Residue replacements in a minibinder against a DUF4440 domain protein

The target is a DUF4440 domain-containing protein from Eubacteriales Family XII. Incertae Sedis.

Target sequence: MERSLDQIRKDIDKGNAKWIQAWKNQDSVALSNAFHPNGAILTDGGAMMHGRKEIAEGIGQTMKRIGRAVFTIETIDVYHVDGDIYEKGKYTLTTEHTEDSSGNFVVVWKYGEDGELYFYRDIGI

Starting binder: MSELEYMFKLLKKYEKDFSPESRKEFQELRDAYKKDPEESEGNFPIVFRRLVIILIKFLEDKKKQ

Predicted complex (target, then binder):
Amino acid sequence: MERSLDQIRKDIDKGNAKWIQAWKNQDSVALSNAFHPNGAILTDGGAMMHGRKEIAEGIGQTMKRIGRAVFTIETIDVYHVDGDIYEKGKYTLTTEHTEDSSGNFVVVWKYGEDGELYFYRDIGI
Amino acid sequence: MSELEYMFKLLKKYEKDFSPESRKEFQELRDAYKKDPEESEGNFPIVFRRLVIILIKFLEDKKKQ
């Protein structure tokens, strides 16, 4: 299904809002549901968590370790190239139990069969 | 499919449009993977980050067009 850049940006904003809310609520299941069923995220240890079950379990452990977490996300650029959707952005993170941090990220986004846009690969820089 | 294989497949689509520097680095990473995939997978964080940097440079160059 082909969509305009304006619609893609709105869908990215919705996905990022789900990310932010899930971390604030310490809700690892909600976070995992923001990912495509075949989605994956790279951990600090260099291991990929693949699929919603692994993501919920791994992120749930992180949520317990760091406490309530408040992300800000700034989308810098969105690219739609040959059917692939990429977001380049910046985040800040404030937590109860660990030092504040910030960084850059790239996300590969993918539409699901339900027409919703999901995190597909979450790639830190 | 491993995440490195995913990245190699993804970047191959754009290889001909990379800068000469990025194309050389991509080819070096791919050749090393073909020669010894276990070594590259054992060095996953470094190899993956280098591939991500190539992707970012390509996307930035594409936007300037």
């Amino acid at each position: 299904m082909e969509r305009s850049l304006d619609q893609i940006r709105k869908d990215i904003d919705k996905g990022n809002a789900k990310w932010i809310q899930a971390w604030k609520n310490q809700d690892s299941v909600a976070l995992s549901n923001a990912f495509h069923p075949n989605g994956a995220i790279l951990t600090d240890g260099g291991a990929m968590m693949h699929g919603r079950k692994e993501i919920a379990e791994g992120i749930g452990q992180t949520m317990k370790r760091i406490g309530r977490a408040v992300f800000t996300i700034e989308t810098i650029d969105v690219y739609h190239v040959d059917g692939d959707i990429y977001e380049k952005g910046k985040y800040t993170l404030t937590t109860e139990h660990t030092e504040d941090s910030s960084g850059n990220f790239v996300v590969v986004w993918k539409y699901g069969e339900d027409g919703e846009l999901y995190f597909y690969r979450d790639i830190g820089i | 499919m491993s995440e490195l294989e995913y990245m190699f497949k993804l970047l191959k689509k754009y290889e001909k449009d990379f800068s000469p520097e990025s194309r050389k680095e991509f080819q070096e990473l791919r050749d090393a993977y073909k020669k010894d995939p276990e070594e590259s997978e054992g060095n996953f964080p470094i190899v993956f980050r280098r591939l991500v940097i190539i992707l970012i440079k390509f996307l930035e160059d594409k936007k300037k067009q």

Every structure and binding outcome here is a computed prediction, not a measurement.

The first variant combines L10F in binder helix 1 with I56W in helix 3. L10 rests against target Y86, and I56 against target V106 and I125. According to the prediction, the pair makes the binder worse at holding the target. No reliable bound arrangement emerges, perhaps because one or both rings are too bulky. The starting design remains the running best.

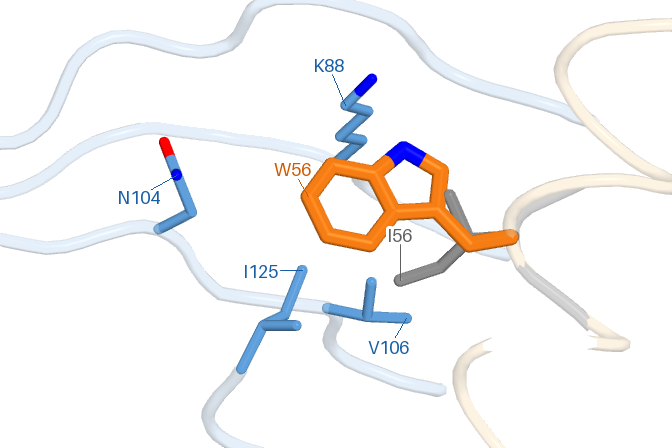
I56W near target V106 and I125, with the variant overlaid on the earlier pose (old side chain gray, new one orange, target residues blue). These views use one predicted model apiece and draw its polar contacts as dashes; the text counts only contacts that most of the models share.

Next come E3R in helix 1 and E60P in helix 3. Binder E3 touches target M48 and forms a salt bridge with R121, while E60 pairs with target K88. Predicted binding comes out weaker than for the running best, again without a dependable pose. Arginine could repel R121 and proline could disrupt the helix, so either may be responsible.

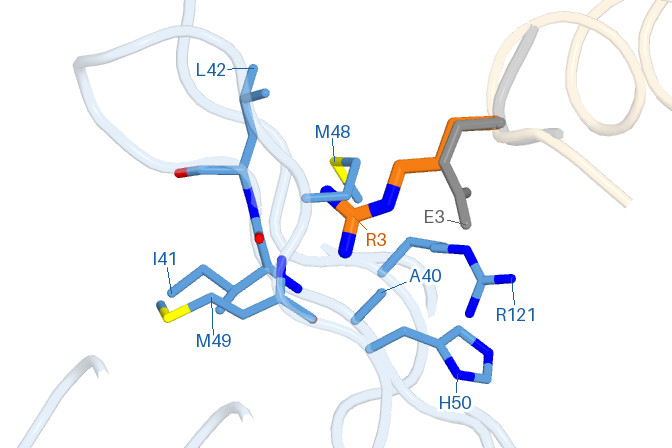
E3R near target M48 and R121, with the variant overlaid on the earlier pose.

E3N and I56L revisit the binder's contacts with target M48 and R121, and with V106 and I125, respectively. The modelled interface is likely better than that of the running best. N3 gives up the salt bridge and lies against target L42 and M48, L56 keeps V106, and binder M7 reaches target I123. The helices may settle more comfortably, though neither replacement can be credited alone. Both carry forward.

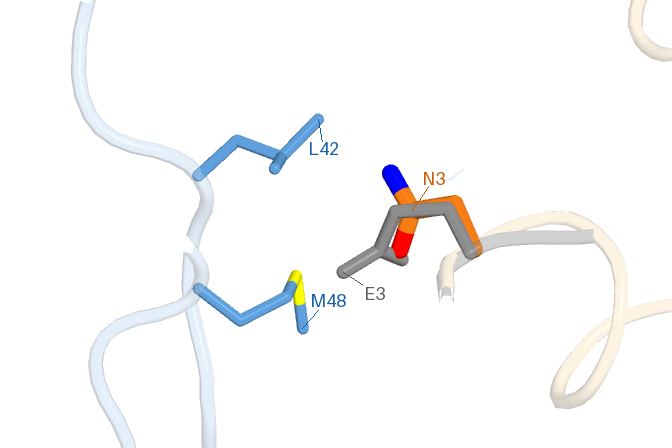
E3N beside target L42 and M48, with the old binder overlaid on the new pose.

Y6W enlarges a helix 1 residue touching target R121 and I123, and V52I enlarges a helix 3 residue touching I125. The pair is predicted to leave the binder no better or worse at holding the target. W6 adds target V108 and I52 shifts to I123, which binder M7 loses. This looks like an even trade, and neither is kept.

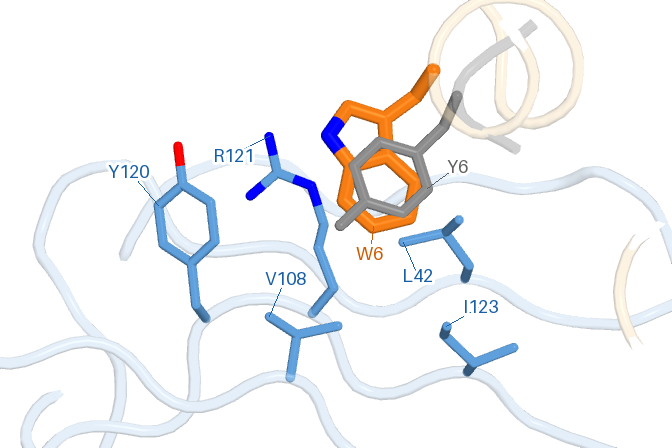
Y6W among target V108, R121 and I123.

F48R replaces a helix 3 phenylalanine that leans on target I123. With it, computed binding comes out far stronger than for the running best. R48 forms a salt bridge with target D44, hydrogen-bonds to the I123 backbone and lies along I123 and I125. Arginine probably suits this spot because its hydrocarbon stem covers the isoleucines while its charged tip reaches polar partners that phenylalanine cannot use. This becomes the running best.

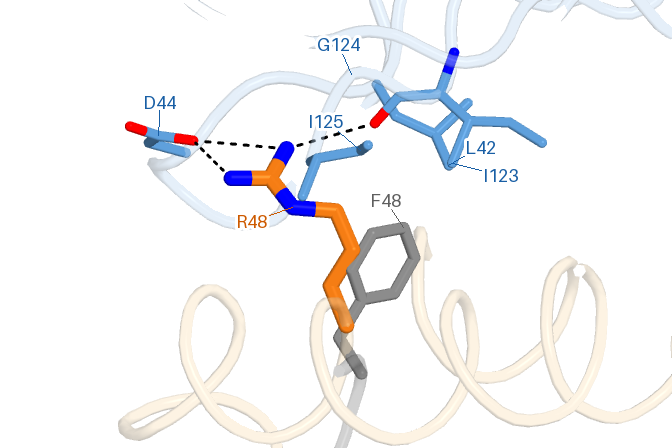
F48R beside target D44, I123 and I125.

The next variant pairs M7W with L59V. M7 in helix 1 contacts target L42 and I123, and L59 in helix 3 sits against target Y79, V81 and Y86. The predicted interface is likely far worse than that of the running best. W7 keeps the same partners, but V59 loses V81, and binder R48 loses its bridge to D44. Extra bulk at one site or lost reach at the other may shift the binder. Both are dropped.

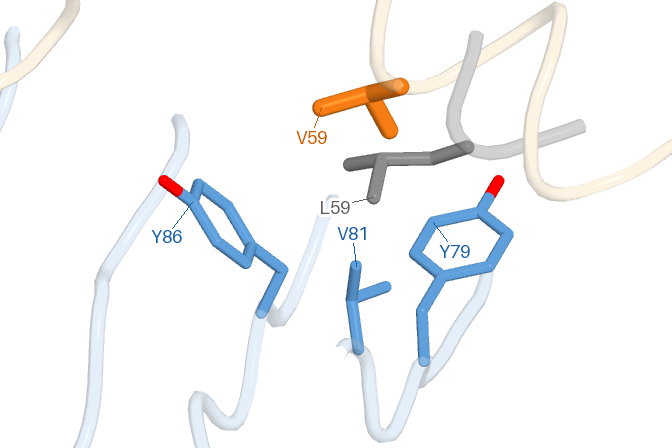
L59V facing target Y79, V81 and Y86.

Y6D changes the tyrosine now touching target L42, M48 and R121, while F58W changes a helix 3 contact with V81. According to the prediction, they weaken the binder's hold. D6 gains a salt bridge to R121 but loses L42, and W58 keeps V81 while binder L59 loses it. The new charge pair may not repay the lost packing, and the running best stands.

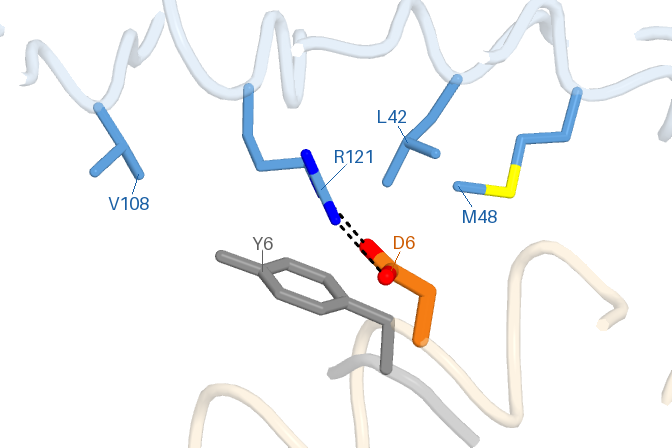
Y6D near target L42, M48 and R121.

L10I and L56F alter the leucines against target Y86 and against K88 and V106, respectively. Predicted binding comes out far weaker than for the running best. I10 only grazes Y86, F56 adds target Y79, and binder N3 loses its hydrogen bond to the T43 backbone. Isoleucine's branching or phenylalanine's bulk may disturb the fit, so both leucines stay.

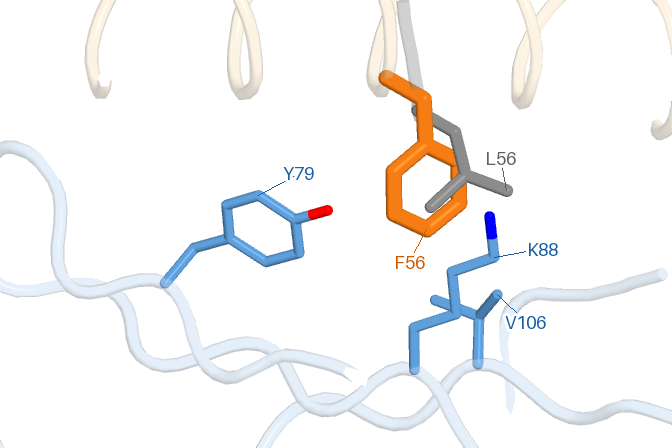
L56F beside target Y79, K88 and V106.

R50K changes a helix 3 residue with no lasting target contact. The modelled interface is likely equal to that of the running best. Lysine keeps the charge and also stays clear of the target, which probably explains the indifference. It is not kept.

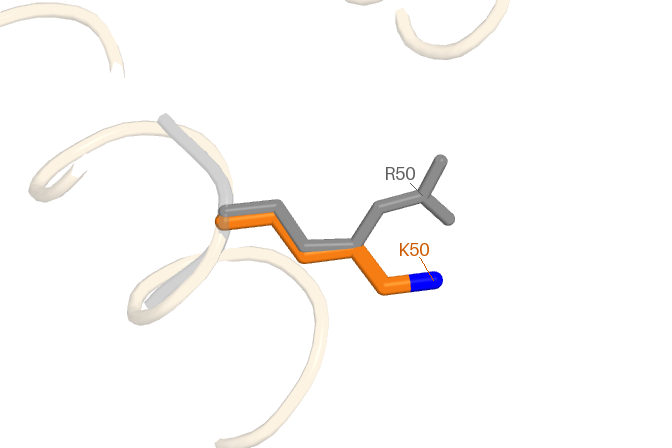
R50K, with no target residue near enough to draw.

F44K and R48V both lie in helix 3. F44 touches target D44, and R48 engages D44, I123 and I125. The prediction makes this variant worse at holding the target. K44 hydrogen-bonds to the backbone of target T43 and D44, but V48 merely brushes I123. Given the F48R result, losing arginine is the likelier cause. Neither carries forward.

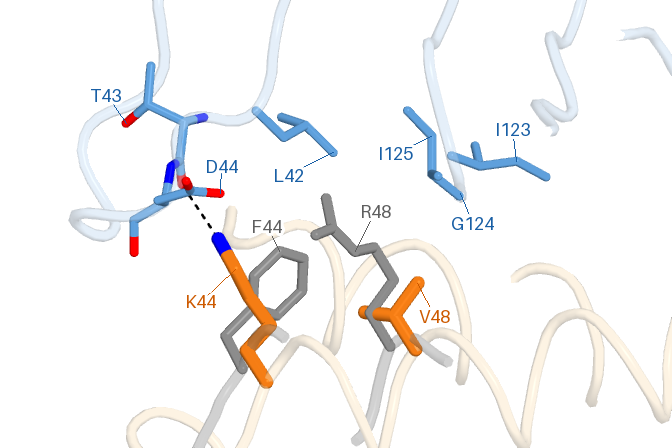
F44K and R48V near target T43, D44, I123 and I125.

Y6T shrinks the residue against target L42, M48 and R121, and E41F changes a helix 3 position without a persistent contact. Computed binding comes out about equal to the running best. T6 scarcely reaches those three partners and F41 finds none, suggesting that the tyrosine's packing is dispensable. The running best is unchanged.

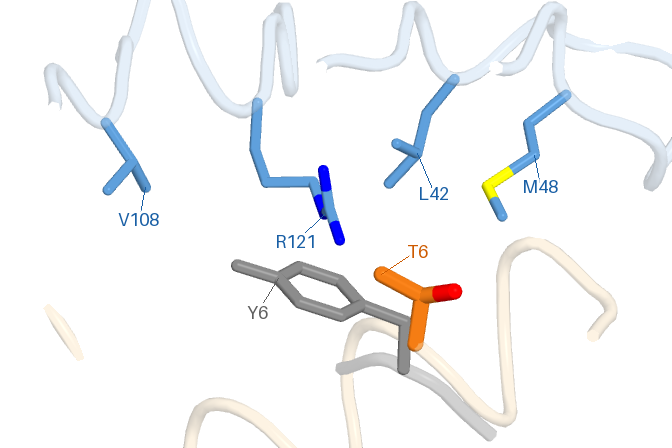
Y6T near target L42, M48 and R121.

L10I and L59V now appear together, replacing the leucines against target Y86 and against Y79, V81 and Y86. The predicted interface is likely far worse than that of the running best. Both keep their partners, so their own contacts do not explain the drop, although binder R48 loses I125 and L56 loses K88. Side chains that branch next to the backbone favor helices less than leucine does, which may matter here. Both are discarded.

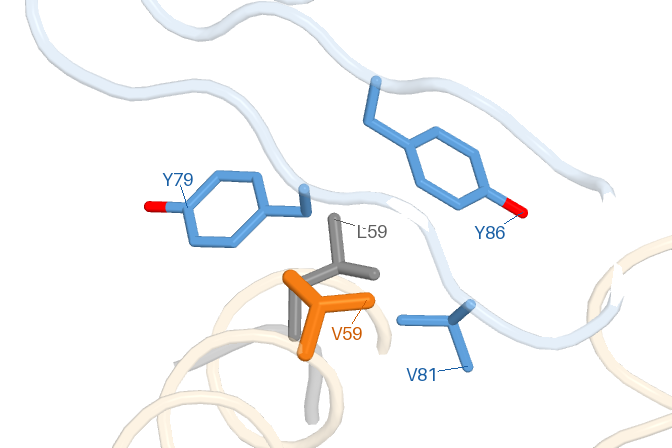
L59V against target Y79, V81 and Y86.

N3Y replaces an asparagine that touches target L42 and G46 and hydrogen-bonds to the backbone at T43, G46 and M48. It is predicted to make the binder no better or worse at holding the target. Y3 reaches I123 and bonds to its backbone, but binder Y6 and M7 lose L42. Gains and losses seem to cancel, and N3 stays.

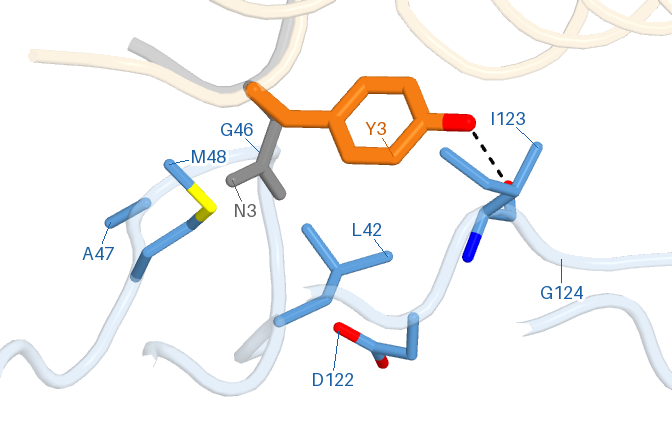
N3Y among target L42, G46, M48 and I123.

Y6I changes the contact with target L42, M48 and R121, alongside S22D in helix 2, which has no regular target contact. Predicted binding comes out stronger than for the running best. I6 keeps L42 and M48, D22 stays off the interface, and binder L10 gains target V108. Helix 1 may sit more snugly, or D22 may act indirectly. Both carry forward.

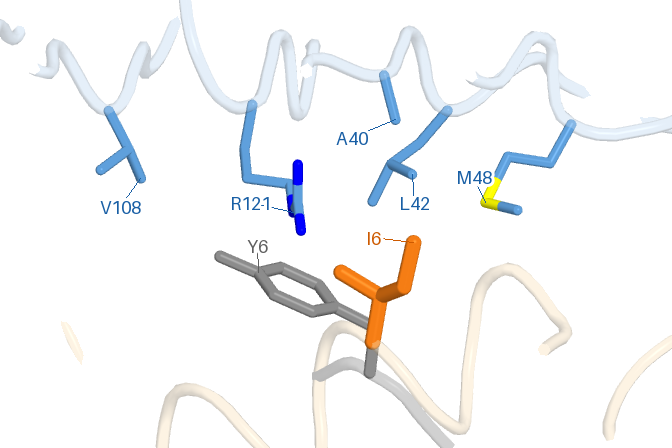
Y6I beside target L42 and M48.

I6Y restores tyrosine where isoleucine touches target L42 and M48, leaving D22 in place. The modelled interface is likely equal to that of the running best. Y6 adds target R121 and I123, while binder L10 loses V108. Isoleucine alone therefore does not clearly account for the previous gain, but it stays in the running best.

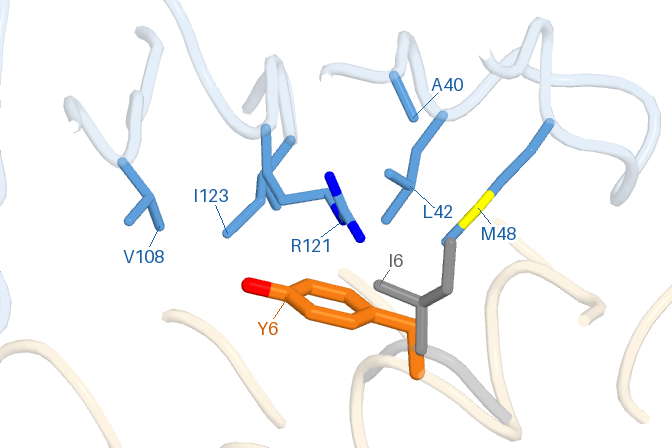
I6Y among target L42, M48, R121 and I123.

I6M puts a flexible side chain at that same L42 and M48 contact. According to the prediction, the binder's hold is unchanged. M6 keeps target M48 and trades L42 for R121, consistent with a tolerant position. It is not adopted.

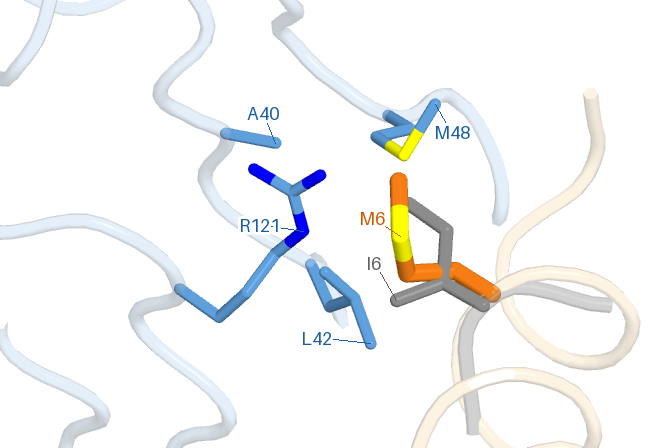
I6M near target L42, M48 and R121.

The best design overall carries E3N, Y6I, S22D, F48R and I56L. It is predicted to bind far better than the start, with a confidently modelled interface.

Final binder: MSNLEIMFKLLKKYEKDFSPEDRKEFQELRDAYKKDPEESEGNFPIVRRRLVIILLKFLEDKKKQ

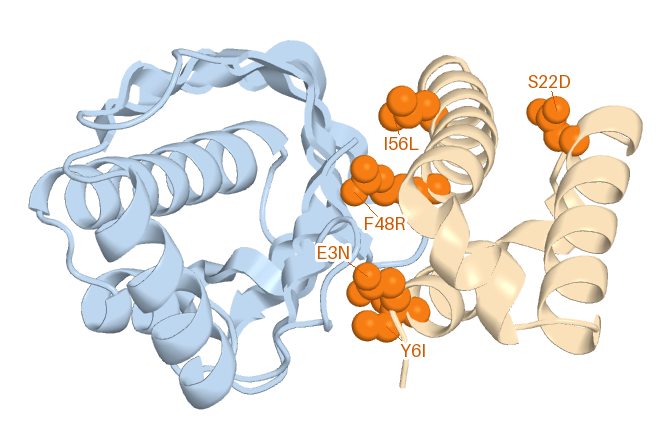
The whole final complex, with the target pale blue, the binder pale orange and the changed side chains as orange spheres.

The predictions favor a binder that lays helices 1 and 3 across the target's largely hydrophobic strands, with polar contacts at the edges. The clearest preference is arginine at binder position 48, pairing with target D44 and the I123 backbone while covering I123 and I125. They also favor leucines at binder 10, 56 and 59, against target Y86 and V108, K88 and V106, and Y79, V81 and Y86, respectively, though this evidence comes from paired replacements. Binder M7 and F58 add hydrophobic packing, while K13 and K63 pair with target D84 and D77, and neither lysine was varied.

Binder position 3 accepts asparagine or tyrosine, and position 6 takes a range of uncharged side chains. The predictions argue against isoleucine at 10, valine at 48 or 59, and large rings at 7, 10 or 56, and more tentatively against R3, D6, W58 and P60. Each appeared alongside another replacement, so its individual cost remains uncertain.